# Tuning a minibinder against a bacterial carboxymuconolactone decarboxylase

Target sequence: MTDFQTHTINSAPEASKPQLEHSQKTYGFVPNLHAAMAESPALLEAYRTIAGIFDTKTNLNATERQIIAMTNNRLNGCEYCMAAHTSIMQSLKVPADVIESLRTGTPIADPKLEALRVFAEKVNVQRGWMEDGDIEAVLAVGYTNATVFEVIVGTAYKVLSNYTNHIAETPLDDAFSKNEWHAEA

Starting binder, 66 residues: NDFYDYVDEKDMTYEEAAELLRELVAEWAADPENAGLTDEDRMFRIVYLQNGLFKYIEERDAARAQ

Folding the sequences together gives this model.
């Protein structure tokens, strides 16, 4: 048994209660991820804030945002977020072959999207250090200097959730069970 | 509830009703009143609603098999 709870609204620190109440009102339930993060009101607020910035204030479309998120989810080995973001991609009508590429780490057929996937992977694996040609490759397909930095926003966004789920051993919500994903042994 | 009544009236499968539900959530998310919603916000709402829908249709289909 871990020392970390999946909180209810009643059990959560007082400063976390408004965010969990918002989840309950907006979604109809408190996702286990938010319930785990509630142990730290600062973490929960940071996560909700960066998610909003990434999804509403970048120049990325929905598919591009999911490519960045899923690349990080897979590389960081987060089973919860792999399942949840598969559900997101299905809801957004991301093409099934793109979803499969992201779940398995294989190349995406569209060269522009593949360049983004590779760049996001390099940012993650190389911990932000760039090799010759890394930035040029993503610019060459039509992305911009802003895109390069927006990949950083997405990387940080998924660190907040992926690391929480590793440490807290966050249980997968039942509704995500159709999209379970397991890292290779 | 009006959505489940419609599902029954059209004799929809879960897959059909779940797709319609995705469209309705997309419309809800596009309302200016909901202009701060993330992809994750939309997903959590659709997951909740689809889970309820699945249970409803499972019970309906079991009743029809009697």

The site on the decarboxylase is mostly helical. It combines hydrophobic side chains (Tyr27, Phe29, Pro31, Ile88, Leu92 and Phe176) with charged ones, including Lys25, Asp55, Arg65, Lys93, Asp173 and Asp174. All structures and binding outcomes here are computational estimates, and none has been measured.

Each variant mutates the current lead, meaning the best binder so far, beginning with the starting sequence.

## 1. Asn51His

Binder Asn51, on helix 3, rests against target Ala175. With histidine here, the variant scores level with the starting design, which remains the lead. His51 finds no lasting partner, suggesting that the original contact contributes little.

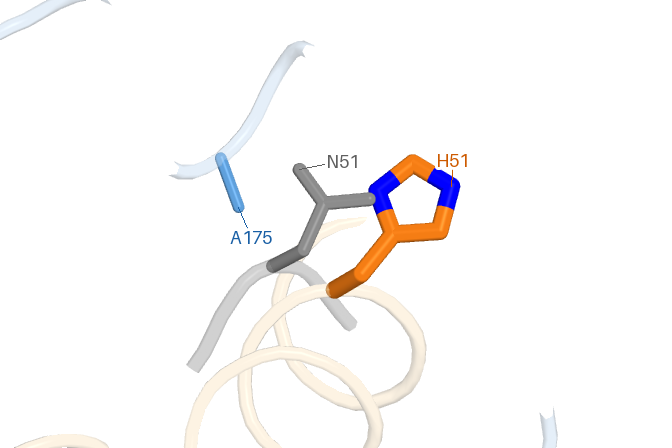
Asn51His beside target Ala175, with the old side chain in gray, the new one in orange and the target in blue. Here and below, any dashes link polar atoms that lie close in one sampled model; the discussion ignores those that don't recur across predictions.

## 2. Asp41Thr + Val47Ile

On helix 3, binder Asp41 touches and hydrogen-bonds to target Tyr27, while binder Val47 meets target Ala175 and Phe176. Predicted affinity is far lower, and the pair is dropped. The binder cannot be placed reliably, so there are no new contacts to interpret, and either mutation could be responsible.

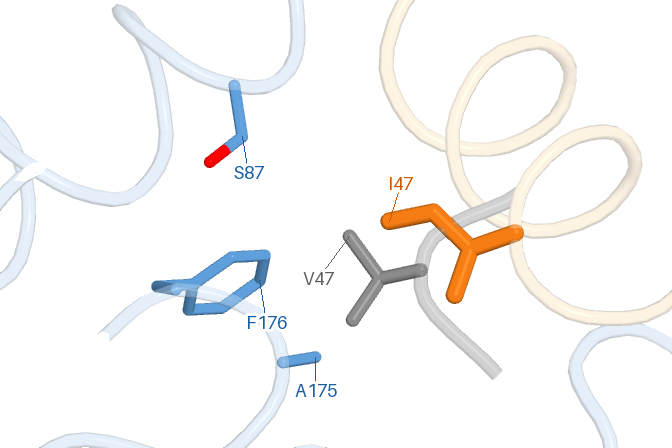
Val47Ile with target Ser87, Ala175 and Phe176.

## 3. Phe44Leu

Binder Phe44, midway along helix 3, contacts target Tyr27, Phe29, Pro31, His34 and Phe176. The leucine variant scores far above the start and becomes the current lead.

Leu44 keeps target Tyr27 and Phe176 and adds Ile88. Next door, binder Arg45 gains contact with target Tyr27 and a hydrogen bond to the Lys25 backbone, although binder Glu40 loses target Tyr47. The smaller hydrophobic side chain may let the helix settle more comfortably.

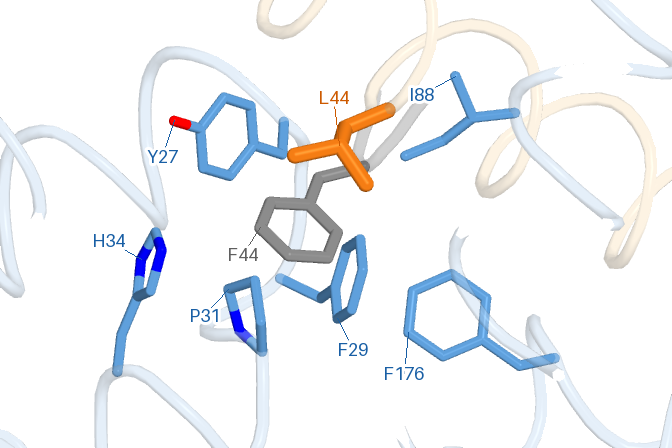
Phe44Leu among target Tyr27, Phe29, Pro31, His34, Ile88 and Phe176.

## 4. Trp28Gln

Binder Trp28, on helix 2, lies against target Thr26. Glutamine is expected to hurt and is not kept. It makes no consistent target contact, and gains elsewhere, such as a hydrogen bond from binder Thr38 to target Asp55, do not compensate. The broad indole ring probably covers this edge of the site in a way a flexible amide cannot.

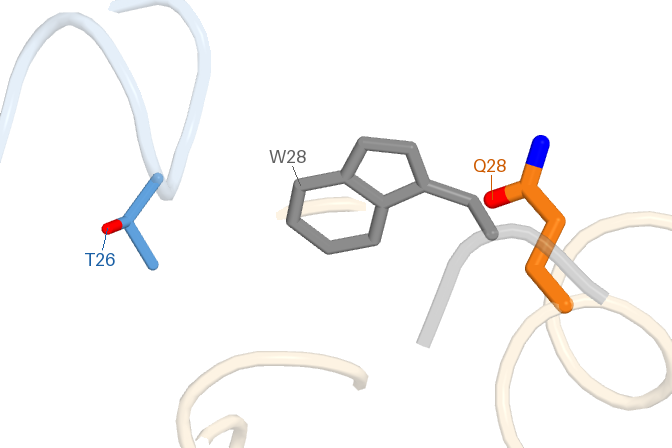
Trp28Gln next to target Thr26.

## 5. Leu44Tyr + Asn51His

Binder Leu44 sits among target Tyr27, Ile88 and Phe176, and binder Asn51 now hydrogen-bonds to target Asp174 as well as touching Ala175. The combination is inferior by the score, so the lead stands.

Tyr44 trades target Ile88 for Pro31, while His51 retains the Asp174 bond. Binder Arg45 loses its bond to target Lys25. An aromatic ring at 44 is the likelier problem, given the phenylalanine result, but the two mutations are not separated here.

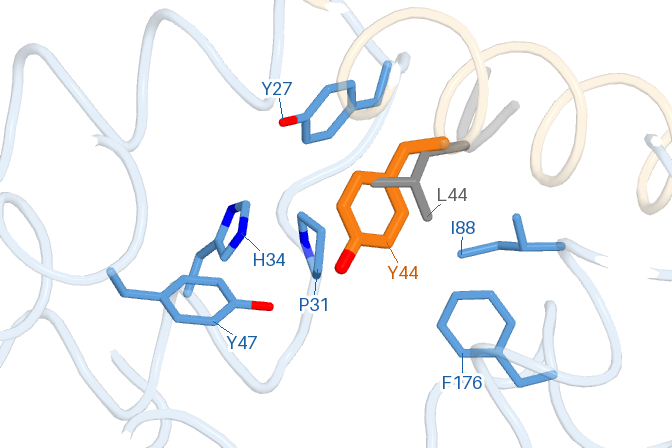
Leu44Tyr with nearby target residues, including Tyr27, Pro31, Ile88 and Phe176.

## 6. Gln50Leu

Binder Gln50, on helix 3, only grazes target Ser91. The variant scores below the current lead and is set aside. Leucine makes the same marginal contact, so it probably adds hydrophobic surface without burying it. Elsewhere, binder Trp28 loses target Thr26 and binder Glu40 loses its hydrogen bond to target Tyr157, though binder Asp41 gains a salt bridge to target Arg48.

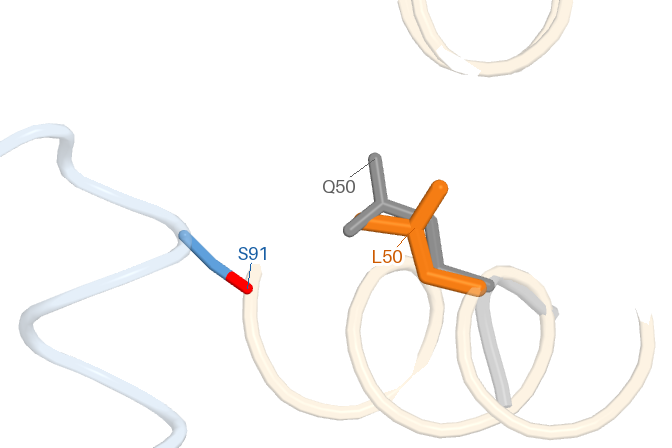
Gln50Leu near target Ser91.

## 7. Leu37Ser + Asn51His

Binder Leu37, in the loop before helix 3, brushes target Thr26, while binder Asn51 engages target Asp174 and Ala175. Predicted affinity is higher, and both mutations carry forward.

Ser37 has no stable target partner, and His51 lies against target Asp174 and Ala175. Binder Tyr48 leaves target Gly28 for Tyr27, Pro31 and a hydrogen bond to Asp173, while binder Glu19 loses its salt bridge to target Lys93. Serine may suit the loop better, or the new Tyr48 contacts may matter, but neither mutation can take sole credit.

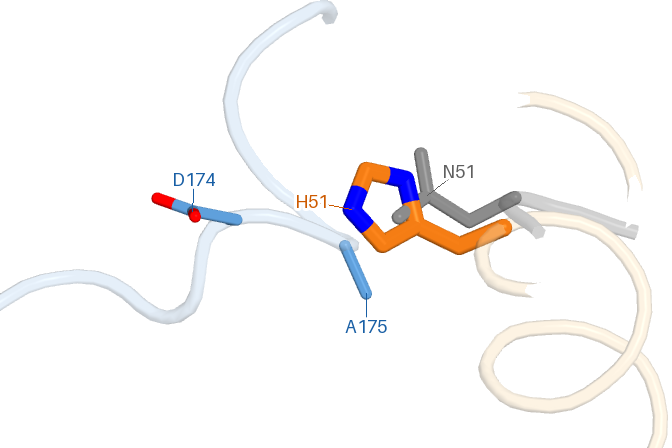
Asn51His beside target Asp174 and Ala175.

## 8. Arg22Thr + His51Tyr

Binder Arg22, on helix 2, hydrogen-bonds to the target's Ser91 backbone, close to the like charge of Lys93. Binder His51 contacts target Asp174 and Ala175. Together the mutations are expected to hurt, and neither is kept.

Tyr51 keeps both neighbors, but Thr22 loses touch with the target. Binder Glu19 regains its salt bridge, while binder Tyr48 gives up its recent gains. Losing arginine's reach may outweigh relieving the repulsion, although tyrosine could also contribute.

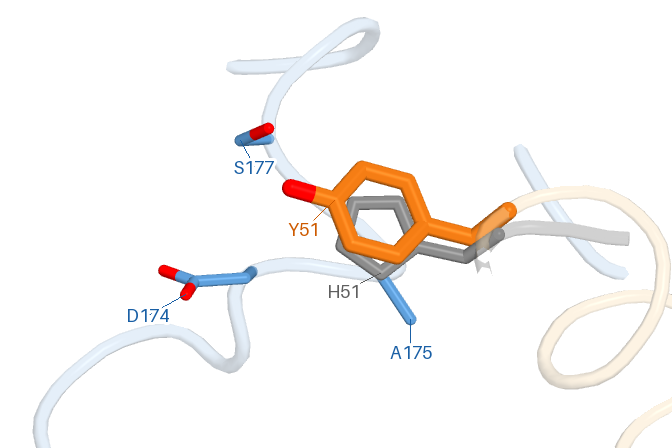
His51Tyr with target Asp174, Ala175 and Ser177.

## 9. Val47Ile

In the current lead, binder Val47 touches target Ser87 and Phe176. The isoleucine variant is superior by the score and takes over as lead.

Ile47 keeps both contacts and also reaches target Ile88 and Ser91, so its extra carbon plausibly fills a small gap. Binder Glu40 adds a backbone hydrogen bond to target Asp55. This casts suspicion on Asp41Thr in variant 2, though the surrounding sequence has changed since then.

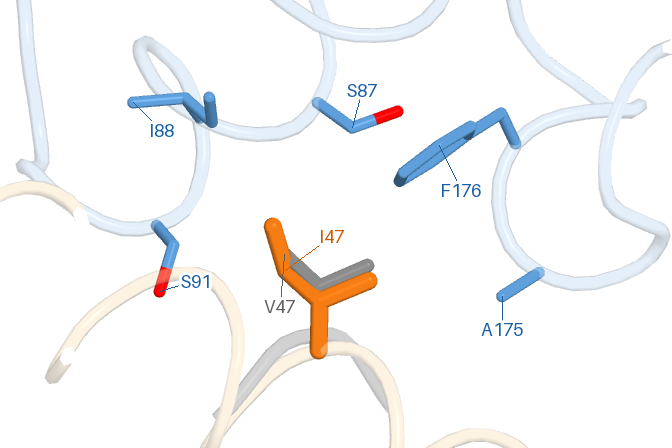
Val47Ile among target Ser87, Ile88, Ser91, Ala175 and Phe176.

## 10. Met43Val

Binder Met43, on helix 3, stretches across target Ile88, Ser91 and Leu92. Predicted affinity is lower with valine, so methionine stays. Val43 no longer reaches target Ser91, and binder Glu40 loses its new backbone bond. A short, branched side chain probably covers this stretch of target helix less well.

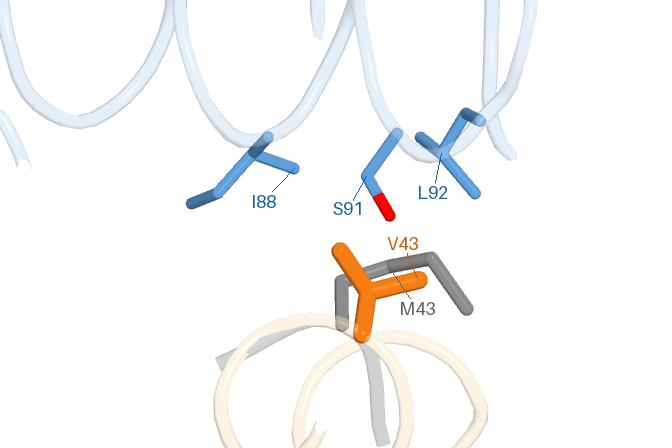
Met43Val facing target Ile88, Ser91 and Leu92.

## 11. Asp39Ala

Binder Asp39, at the start of helix 3, forms a salt bridge with target Arg65 and a backbone hydrogen bond to the similarly charged target Asp55. Predicted affinity is essentially unchanged, and the lead keeps aspartate. Alanine preserves only the backbone bond, so the lost attraction and the relieved repulsion may roughly cancel.

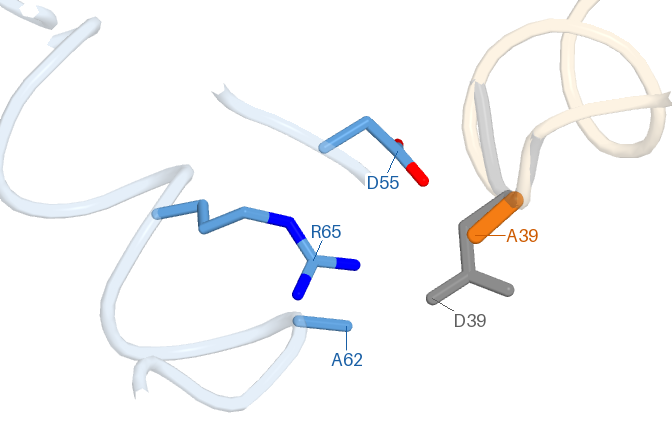
Asp39Ala with target Asp55, Ala62 and Arg65.

## 12. Arg45Leu

Binder Arg45, on helix 3, hydrogen-bonds to the target backbone at Lys25 and Thr26 and leans on Tyr27. This variant scores far below the current lead and is discarded.

Leucine still touches target Tyr27, but its side chain cannot donate hydrogen bonds. The binder shifts, with its Arg22 losing the bonds to target Ser91 and its Trp28 leaving target Thr26. Arginine thus appears to anchor the binder's orientation.

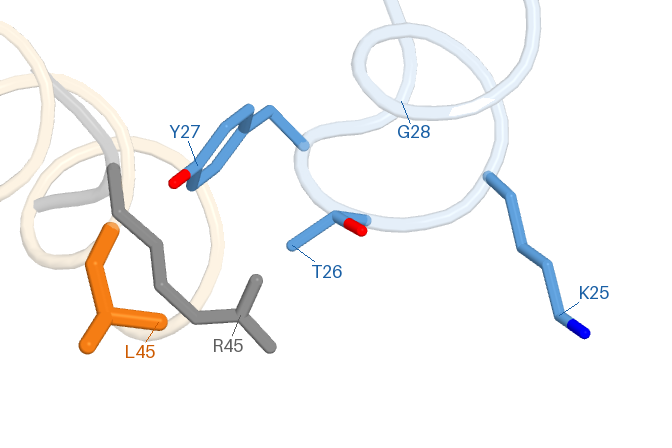
Arg45Leu alongside target Lys25, Thr26, Tyr27 and Gly28.

## 13. Ile47Gln

Binder Ile47 nestles among target Ser87, Ile88, Ser91 and Phe176. Glutamine is expected to hurt greatly, leaving the lead unchanged. The modelled complex is too uncertain to assign contacts, but burying a polar amide in a largely hydrophobic spot is a plausible cost.

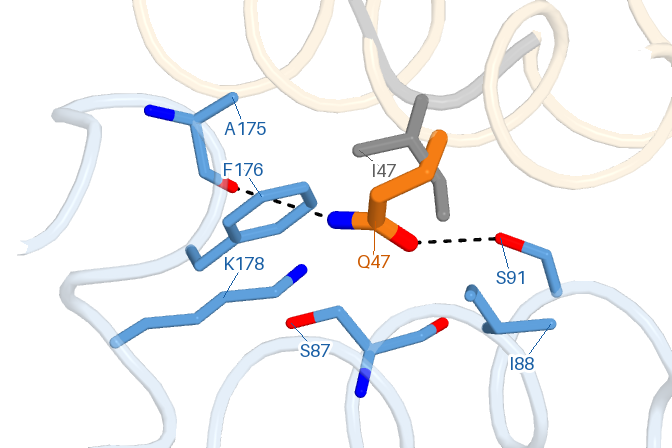
Ile47Gln with surrounding target residues, including Ser87, Ile88, Ser91 and Phe176.

## 14. Leu44Phe

This mutation restores the starting residue where binder Leu44 contacts target Tyr27, Ile88 and Phe176. It is inferior by the score, and leucine stays.

Phenylalanine touches the same residues, but binder Tyr48 turns to target Gly28, losing Tyr27, Pro31 and its Asp173 bond. The ring may crowd this neighbor one helical turn away, consistent with both aromatic residues scoring below leucine.

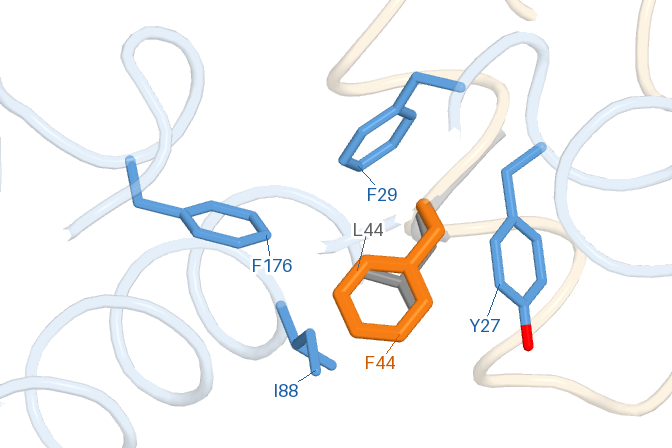
Leu44Phe among target Tyr27, Phe29, Ile88 and Phe176.

## 15. Ile47Met

Binder Ile47 bridges target Phe176 and the target helix bearing Ser87, Ile88 and Ser91. With methionine, predicted affinity is far lower, and the mutation is dropped. No dependable binding arrangement emerges, so contacts cannot explain the result. Since valine is tolerated and isoleucine preferred, a compact, beta-branched shape probably matters as well as hydrophobicity.

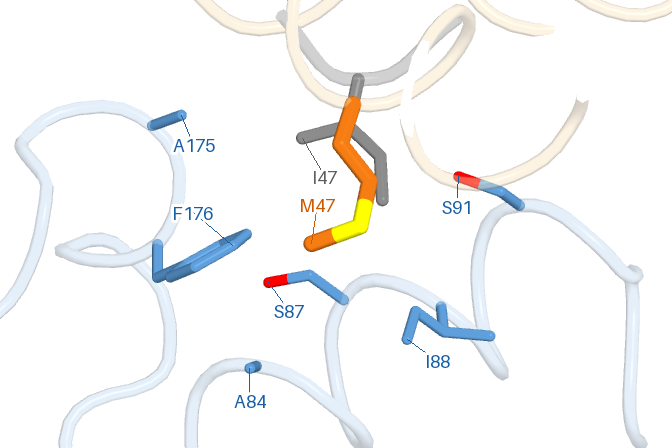
Ile47Met with target Ala84, Ser87, Ile88, Ser91, Ala175 and Phe176.

## What this target wants from a binder

The best design is variant 9, which carries Leu37Ser + Phe44Leu + Val47Ile + Asn51His. It scores far above the start, and its interface is predicted with confidence.

Final sequence: NDFYDYVDEKDMTYEEAAELLRELVAEWAADPENAGSTDEDRMLRIIYLQHGLFKYIEERDAARAQ

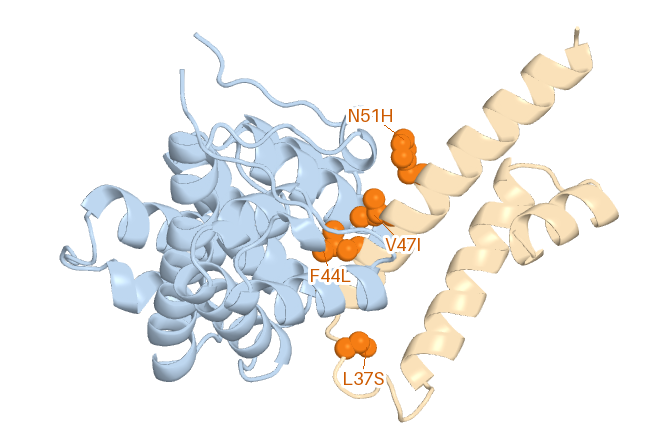
The final complex, with the target pale blue, the binder pale orange and side chains that differ from the start as orange spheres.

The predictions favor a closely fitted hydrophobic face on binder helix 3, set against target Tyr27, Ile88 and Phe176: long methionine at 43, leucine rather than an aromatic at 44, and isoleucine at 47.

Around that core, they favor binder Arg45 bonding to the target backbone and binder Trp28 covering target Thr26. Binder Arg22, Asp41 and the Ser37 and His51 pair look worth keeping, though the evidence comes from double mutations. Binder Glu40 and Tyr48 supply modelled hydrogen bonds but are never varied, while the charge at 39 appears dispensable.

The changes predicted to cost most are leucine at 45, glutamine or methionine at 47, and Asp41Thr + Val47Ile in the starting sequence. Shortening Met43 to valine and placing leucine at the peripheral position 50 are also disfavored.